Biochemist: Which surface of the LexA repressor does this 92-residue minibinder cover?

Structural biologist: A few strands and the loop beside them, where arginines, acidic residues and small hydrophobic patches lie close together. Two binder helices rest against it. All structures and binding effects here are computed by a model rather than measured.

Biochemist: The target sequence is: MNEPHPLPPRQAAALAAIERHFERHTAMPTVRELAQALDCSVRAAAELIEKLVQRGALYKVPGVSRGLRLTTPPAPRLRLPLVGRIAAGRPILAADQVEDRLEVDPGLFRPRPDWLFRVQGWSMRNLGVLPGDLVGVREDPDPSPGAVVAALVPDPHTGDRLLTLKRYRRRGGQVVLLSEHDDQVEYAPQVYAPDAVQLIGVYAGLIRPVTVP

The starting binder is: RRRRDDDEDEEFRRRMRKLFFKSLEKLLEDPGEKGVKKIKKFLKAVAAYLSVDEDNDFKAEMKKEFKKMIKESKFSKKDVDELMEFIKKLLQ

Computed backbone of the complex, before any changes:
């Protein structure tokens, strides 16, 4: 059992702020960022850092720019909105469109997503994306052709917009959205004029919630 | 007008061709009136795709392979003749 050696209150607050920043960004804060988080001067934040190094809560890697490290880093966490409903002409993250918020490890996603949405179909089955999956999206209104994208397309039943995951291609000035599915009869290619569809961002990975009976 | 994009497009076209033929192969397992309707729906989807991403080699390959596959199928001669005329008009 390690001997308790409590940090003074200001040093404990500084360490907690550093840990929170690392947990959310997978990176150490700058001295300025720490000063802002603690509502103190940059000089005061730098002194707290040096004291934390003296106490062994932080260490410096010699000869490395930005070489400050946590001795015991927390696991990184990212809190993502889960988008459920998307209405035309509203921001994706409008309050009535966010149905939940989930903490996730950002290391599970590439790129780091901005939000999640629940998949409602089979169109991307060949990529292992199934109904009920929570898909991460990194917002990018101009994704590279060939990417898997989240796009808002017209819903033929309601006239509203439907958020969907598709393979994106561009051909002859048109947007081509392709399903990754063996059944190209039901999940046929879709061709849109550029102004008839909105590219929201790129697919970043998924989480599959399961309920064990 | 860049030809480097043509190499990436060719790989993409090869993958799409494979998916289309896999879908067609499964459709040919179920002959009869419902099978004819499903094949026509599929061929219309292929034609819509090809109206944007023109590929005359694939149009010719599709007609050739469809003819080979439908002749080896359990579809009646009448249905084979009907579908061959349909694809000929559709991929003209």
């Amino acid at each position: 059992m390690n001997e308790p050696h409590p940090l003074p209150p200001r040093q404990a607050a500084a360490l907690a702020a550093i840990e929170r920043h690392f947990e959310r960004h997978t990176a150490m804060p700058t001295v300025r960022e720490l000063a802002q988080a603690l509502d103190c001067s940059v000089r005061a934040a730098a002194e707290l850092i040096e004291k934390l190094v003296q106490r062994g809560a932080l260490y410096k890697v010699p000869g490395v720019s930005r070489g400050l490290r946590l001795t015991t880093p927390p696991a990184p966490r990212l809190r993502l909105p889960l988008v459920g409903r998307i209405a035309a002409g509203r921001p994706i993250l409008a309050a009535d469109q966010v149905e939940d918020r989930l903490e996730v490890d950002p290391g599970l996603f590439r790129p780091r997503p901005d939000w999640l949405f629940r998949v409602q179909g089979w169109s991307m089955r060949n990529l292992g994306v199934l109904p009920g999956d929570l898909v991460g999206v990194r917002e990018d209104p101009d994704p590279s052709p060939g990417a898997v994208v989240a796009a808002l397309v017209p819903d033929p039943h309601t006239g509203d917009r439907l958020l969907t995951l598709k393979r994106y291609r561009r051909r002859g000035g048109q947007v081509v959205l392709l399903s990754e599915h063996d059944d190209q009869v039901e999940y046929a290619p879709q061709v849109y004029a550029p102004d008839a569809v909105q590219l929201i961002g790129v697919y970043a990975g998924l989480i599959r919630p399961v309920t064990v009976p | 007008r860049r030809r480097r994009d043509d190499d990436e497009d060719e790989e993409f076209r090869r993958r799409m061709r494979k998916l289309f033929f896999k879908s067609l192969e499964k459709l040919l397992e179920d002959p009869g009136e419902k099978g004819v309707k499903k094949i026509k729906k599929f061929l219309k989807a292929v034609a819509a795709y090809l109206s944007v991403d023109e590929d005359n080699d694939f149009k010719a390959e599709m007609k050739k392979e469809f003819k080979k596959m439908i002749k080896e199928s359990k579809f009646s001669k009448k249905d084979v003749d009907e579908l061959m005329e349909f694809i000929k008009k559709l991929l003209q």

Each trial edits the parent, meaning the best design so far. Does p.Phe20Glu with p.Lys22Tyr, both in the binder's first helix, gain or lose predicted affinity?

Structural biologist: It loses affinity, and the model finds no reliable placement for it. In the parent, Phe20 rests on target Gln184 and Pro189, while Lys22 forms a salt bridge with target Asp182. Replacing a hydrophobic ring with a charge and removing an ion pair could each hurt, but this trial cannot separate them.

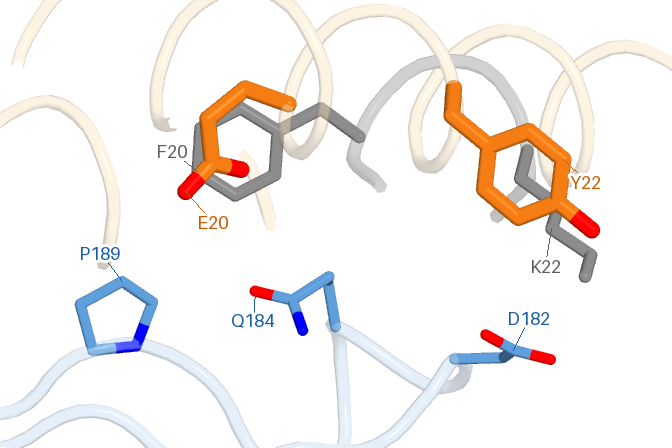
The p.Phe20Glu and p.Lys22Tyr edits near target Asp182, Gln184 and Pro189, with old side chains gray, new ones orange and target residues blue. These views use one predicted model apiece and draw its polar contacts as dashes; a bond that most other predictions lack is treated as absent in the text.

Biochemist: Is a variant with p.Asp9Glu and p.Phe42Leu expected to hold the target more tightly?

Structural biologist: Seemingly yes, and it becomes the parent. Glu9, in the first helix, keeps the salt bridges to target Arg169 and Arg171, perhaps helped by its longer reach. Leu42, in the second, keeps target Val185 and adds Gln184. Binder Phe12 also reaches target Arg167. Neither edit can take sole credit.

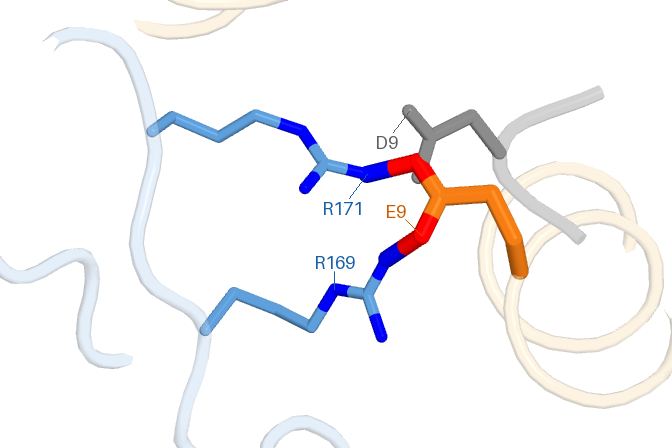
The p.Asp9Glu edit with target Arg169 and Arg171.

Biochemist: Does p.Phe12Tyr leave predicted binding better or worse?

Structural biologist: Neither; it looks about equal, so Phe12 stays. That first-helix ring lies against target Arg167, Arg169 and Leu178, whereas tyrosine keeps only Arg169. The lost contacts apparently cost little, and the hydroxyl brings no evident benefit.

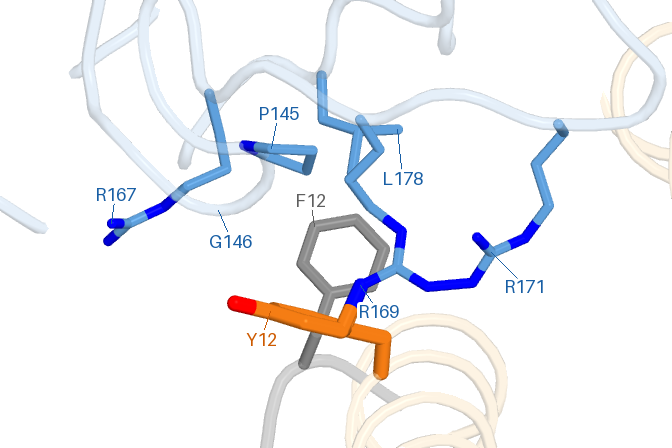
The p.Phe12Tyr edit with target residues including Arg167, Arg169, Arg171 and Leu178.

Biochemist: With p.Tyr49Phe, in the second helix, would you predict a stronger or weaker binder?

Structural biologist: Stronger, and the edit is carried forward. Tyr49 touches target Leu178 and Pro189, and Phe49 keeps only Pro189. Elsewhere, binder Phe12 trades target Arg167 for Arg171, and binder Leu27 settles against target Val185. My inference is that this hydrophobic patch suits a ring with no hydroxyl to strip of water.

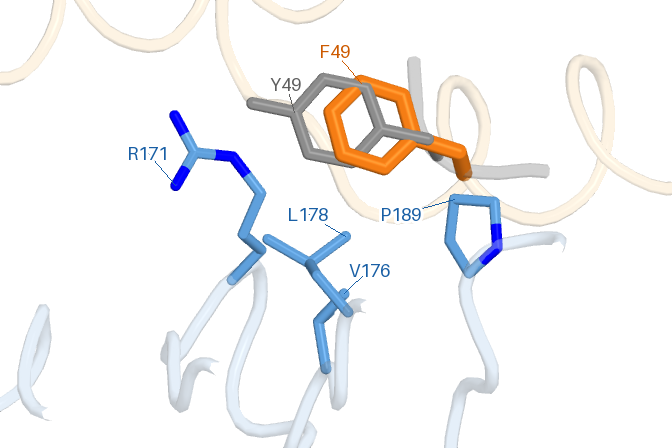
The p.Tyr49Phe edit with target Arg171, Val176, Leu178 and Pro189.

Biochemist: Does p.Ala45Ile, in the same helix, gain or lose modelled affinity?

Structural biologist: It loses affinity. Alanine only grazes target Ala188, while isoleucine presses against it. Some contacts appear elsewhere, but binder Lys22 loses its salt bridge to target Asp182, binder Leu27 leaves target Val185, and binder Val52 leaves target Gln174. The branched side chain may shift how the helices sit.

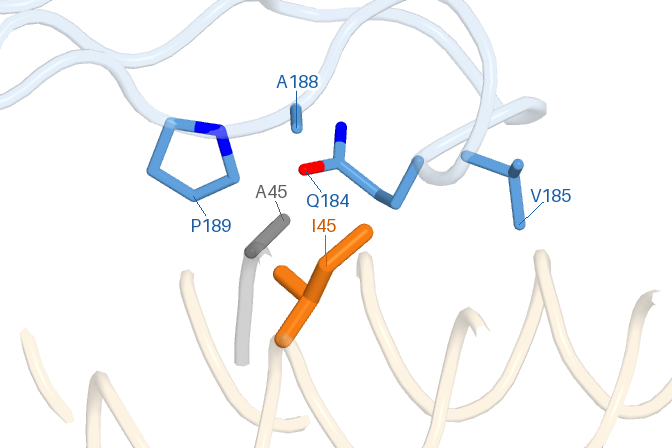
The p.Ala45Ile edit with target Gln184, Val185, Ala188 and Pro189.

Biochemist: And does predicted affinity rise or fall with p.Val52Ala?

Structural biologist: It falls sharply. Val52, at the end of the second helix, nestles among target Arg171, Gln174 and Val191. Alanine keeps only Arg171 of these. A new backbone hydrogen bond to target Gly172 and packing of binder Asp53 on target Arg171 apparently cannot replace the missing methyl groups.

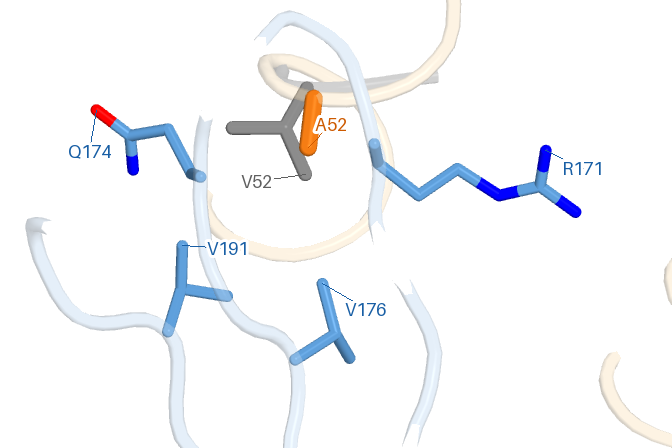
The p.Val52Ala edit with target Arg171, Gln174, Val176 and Val191.

Biochemist: Is p.Val52Thr modelled to grip more tightly?

Structural biologist: Seemingly not; the grip loosens, though less than with alanine. Threonine keeps valine's partners, adds target Val176 and makes the backbone hydrogen bond to target Gly172. It has valine's shape but swaps a methyl for a hydroxyl, so the site seems to want both bulk and nonpolar character.

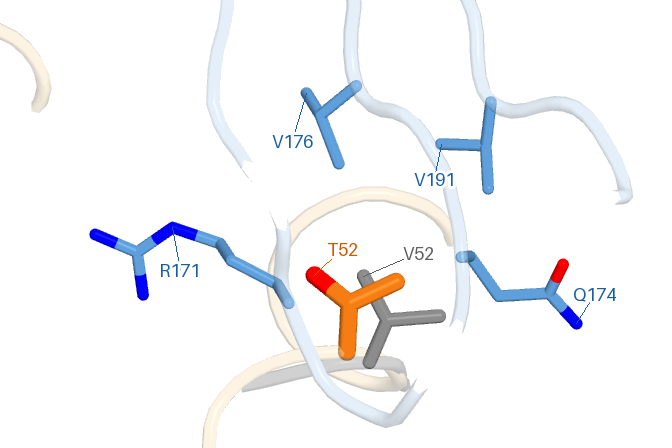
The p.Val52Thr edit with target Arg171, Gln174, Val176 and Val191.

Biochemist: Is predicted binding better or worse with p.Leu19Phe?

Structural biologist: Much worse, with no dependable docking arrangement. Leu19, in the first helix, lies against target Gln184 in the loop. A rigid ring may fit poorly there, though I have no trustworthy new contacts to confirm that.

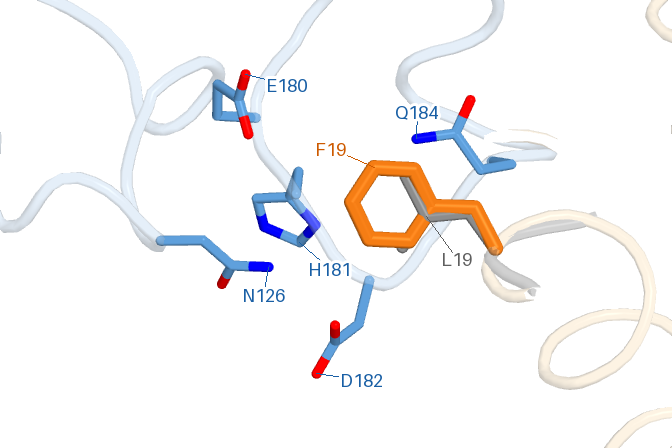
The p.Leu19Phe edit with target Asn126, Glu180, His181, Asp182 and Gln184.

Biochemist: Would p.Arg13Met, also in the first helix, make a stronger or weaker binder in the model?

Structural biologist: Weaker. Arg13 sits near the like charge of target Arg171, and methionine replaces that apparent repulsion with packing. Binder Asp53 also meets that arginine, but binder Phe12 loses it, and binder Leu27 loses target Val185. Those losses may outweigh any electrostatic relief.

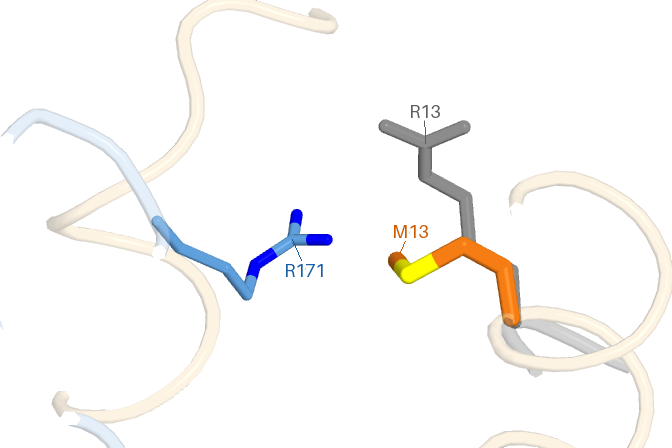
The p.Arg13Met edit with target Arg171.

Biochemist: Does p.Leu27Met gain or lose predicted affinity?

Structural biologist: It loses a great deal. Both side chains reach from the first helix to target Val185, so the contacts don't explain the drop. Possibly a branched side chain holds this spot better than flexible methionine.

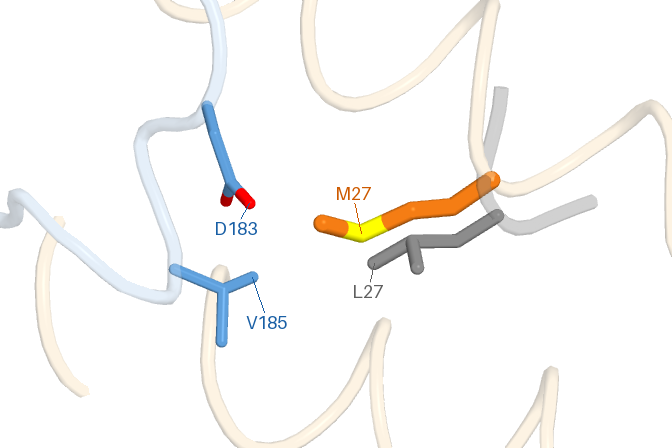
The p.Leu27Met edit with target Asp183 and Val185.

Biochemist: What about p.Arg13Lys with p.Leu19Met: a gain or a loss in computed affinity?

Structural biologist: A loss. Lys13 leaves the vicinity of target Arg171 and finds no lasting partner. Met19 keeps target Gln184 and adds Glu180 and His181, while binder Leu27 loses target Val185. Either edit could be responsible, and touching more of the loop is evidently not enough.

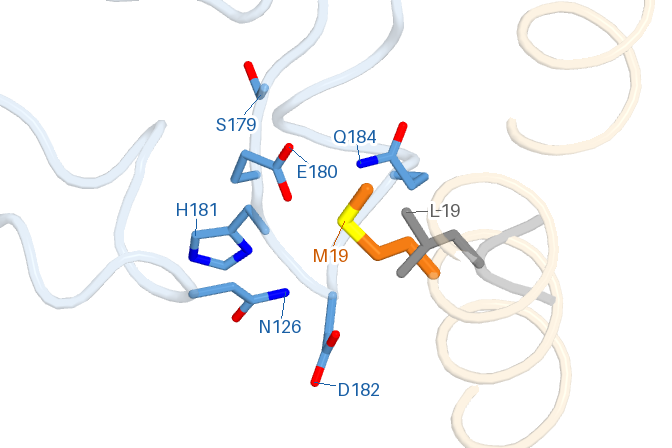
The p.Leu19Met edit with target residues including Glu180, His181 and Gln184.

Biochemist: Should p.Arg15Lys, p.Met16Trp and p.Leu27Val together tighten the predicted hold?

Structural biologist: Seemingly yes, and all three first-helix edits enter the parent. Lys15 keeps the salt bridge to target Glu180 and remains near Arg167. Where Met16 touches target Leu178, Trp16 spreads across Arg167, Leu178 and Glu180. Val27 only brushes target Val185, while binder Ala45 and Phe49 gain target Ala188 and Leu178, respectively. The broad indole is a plausible contributor, but no trial isolates it.

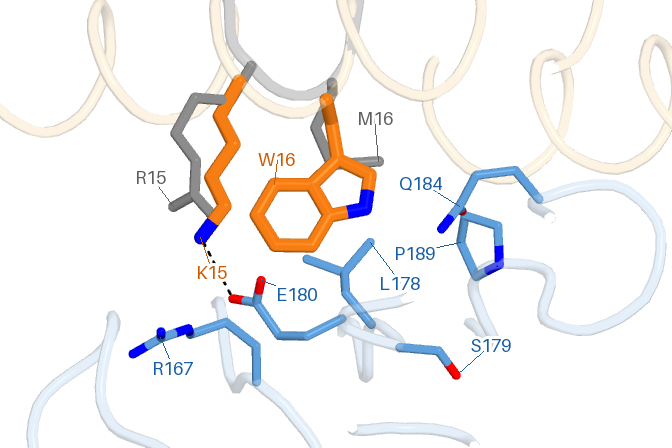
The p.Met16Trp and p.Arg15Lys edits with target residues including Arg167, Leu178 and Glu180.

Biochemist: Do p.Glu9Tyr, p.Phe20Asn and p.Ala48Pro leave modelled binding better or worse?

Structural biologist: Far worse, and the binder has no convincing position on the target. Tyrosine cannot make Glu9's salt bridges to target Arg169 and Arg171, and asparagine lacks the ring that covers target Gln184 and Pro189. Ala48 hardly meets target Val191, but proline there could distort the second helix. Any of these might contribute.

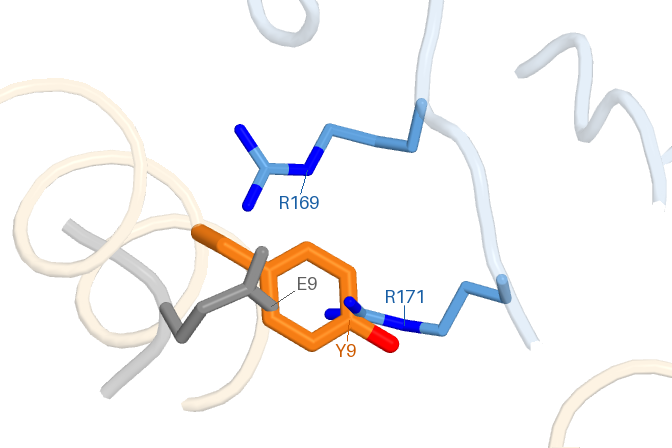
The p.Glu9Tyr edit, laid onto the parent's pose, with target Arg169 and Arg171.

Biochemist: Would you expect p.Leu42Phe to give a stronger or weaker binder?

Structural biologist: Stronger, so the parent returns to the starting residue there. Both side chains contact target Gln184 and Val185, though the ring may cover them more fully. Binder Val27 now rests on target Val185 and binder Phe49 reaches target Val176, while binder Lys41 and Ala45 lose their packing. This hints that Glu9 drove the earlier predicted gain, although the surrounding sequence has since changed.

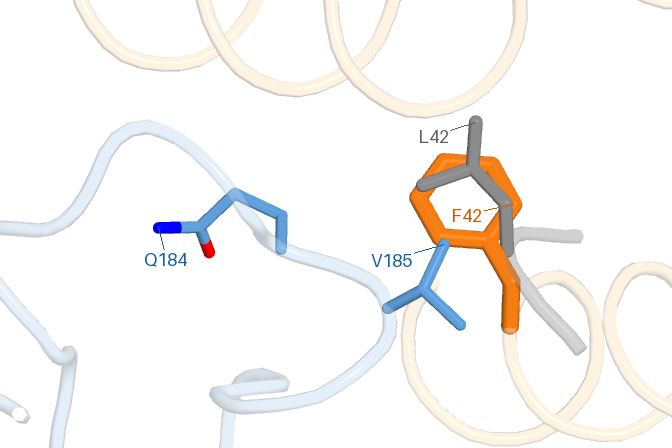
The p.Leu42Phe edit with target Gln184 and Val185.

Biochemist: Does p.Ala45His gain or lose predicted affinity?

Structural biologist: Neither; it is essentially unchanged, and Ala45 stays. Alanine skims target Ala188 and Pro189, while histidine rests on Ala188 and hydrogen-bonds to the Pro189 backbone. Shedding water from the polar ring may cancel that benefit. Size alone therefore seems not to explain isoleucine's result.

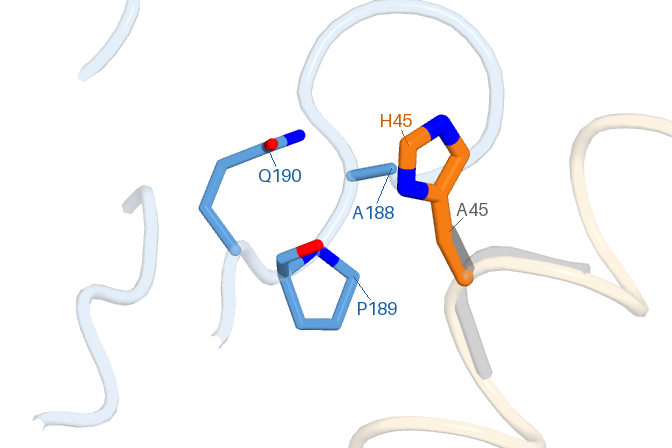
The p.Ala45His edit with target Ala188, Pro189 and Gln190.

Biochemist: Is p.Phe20Asn, by itself, predicted to hold on more tightly?

Structural biologist: Seemingly not; the grip loosens greatly. Asparagine keeps target Gln184 but loses Pro189. Binder Trp16 leaves target Leu178, instead touching Pro189 and hydrogen-bonding to Gln184, and binder Lys15 loses its salt bridge to target Glu180. I infer that Phe20 both covers the proline and keeps neighboring side chains in position.

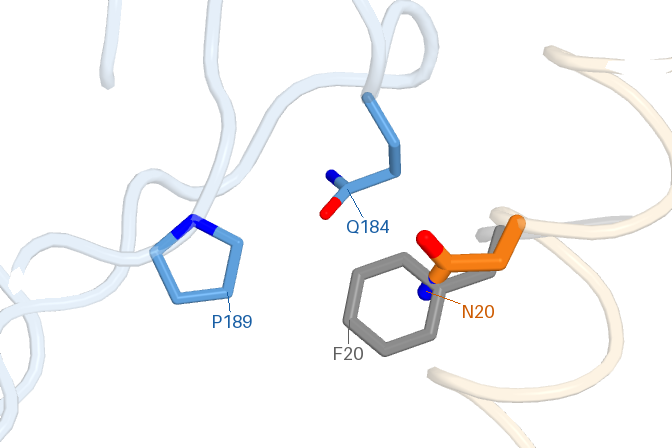
The p.Phe20Asn edit with target Gln184 and Pro189.

Biochemist: Does p.Phe20Asn combined with p.Val52Ala bind better or worse in the predictions?

Structural biologist: Much worse. Asn20 again loses target Pro189, and the binder's Lys15 and Trp16 again part from target Glu180 and Leu178. Ala52 keeps target Arg171 and Gln174 and makes a backbone hydrogen bond to Gly172, but loses Val191. Each edit also fares badly alone, consistent with both sites needing hydrophobic bulk.

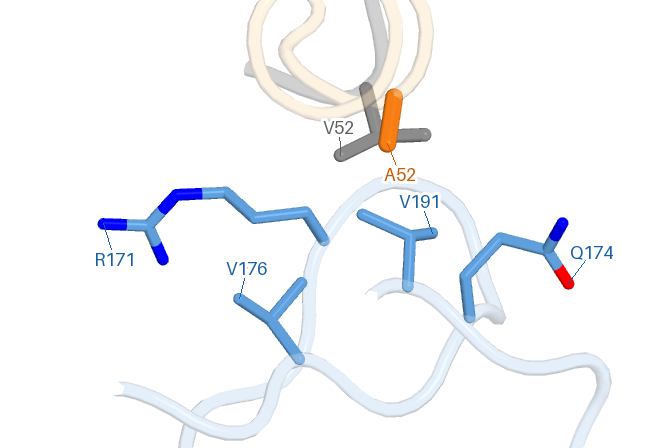
The p.Val52Ala edit with target Arg171, Gln174, Val176 and Val191.

Biochemist: Would p.Lys15Thr with p.Ser23Asp make a stronger or weaker predicted binder?

Structural biologist: Far weaker, with no credible bound arrangement. Threonine cannot supply Lys15's salt bridge to target Glu180. Ser23, also in the first helix, hydrogen-bonds to the backbone of target Asp182 and Gln184, and aspartate would bring negative charge to an already acidic loop. Their separate effects are unknown.

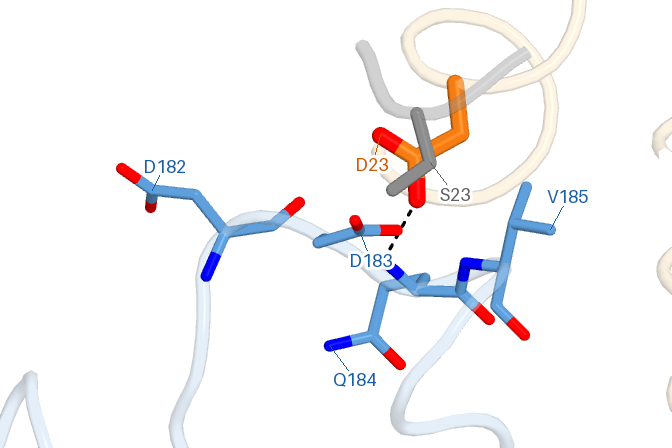
The p.Ser23Asp edit with target Asp182, Asp183, Gln184 and Val185.

Biochemist: Which design comes out best overall?

Structural biologist: The one carrying p.Asp9Glu, p.Arg15Lys, p.Met16Trp, p.Leu27Val and p.Tyr49Phe, with Phe42 restored. It is predicted to bind far better than the starting design, and its modelled interface is confident.

Its sequence is: RRRRDDDEEEEFRRKWRKLFFKSLEKVLEDPGEKGVKKIKKFLKAVAAFLSVDEDNDFKAEMKKEFKKMIKESKFSKKDVDELMEFIKKLLQ

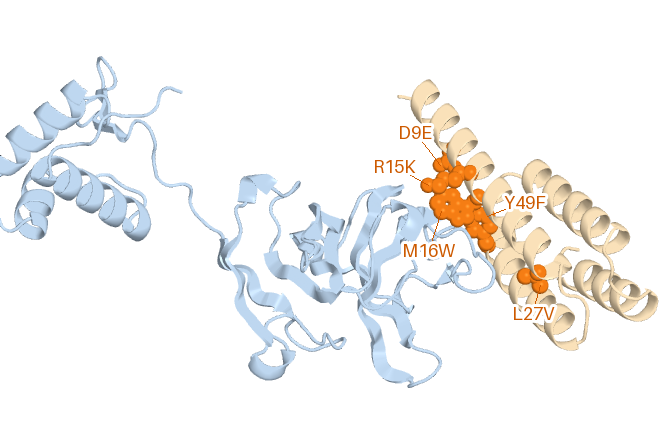
The whole final complex, with the target pale blue, the binder pale orange and side chains that differ from the start as orange spheres.

Biochemist: So what does this target want from a binder?

Structural biologist: The predictions favor hydrophobic packing bordered by complementary charges. The clearest preferences are binder Phe20 on target Gln184 and Pro189, and binder Val52 among target Arg171, Gln174 and Val191. They also favor binder Phe49 over target Val176, Leu178 and Pro189, and binder Phe42 against target Gln184 and Val185. The best design adds Phe12 and Trp16 around target Leu178, Leu19 on target Gln184, and Val27 on target Val185.

On the polar side, it pairs binder Glu9 with target Arg169 and Arg171, binder Lys15 with target Glu180, and binder Lys22 with target Asp182, while binder Ser23 bonds to the loop backbone. The support is less direct here, because these positions change only alongside others.

The predictions argue against small or polar replacements at binder positions 20 and 52, phenylalanine at 19, isoleucine at 45, and methionine at 13 or 27. An extra contact or hydrogen bond is no assurance of better predicted binding, especially when it unsettles the rest of the interface.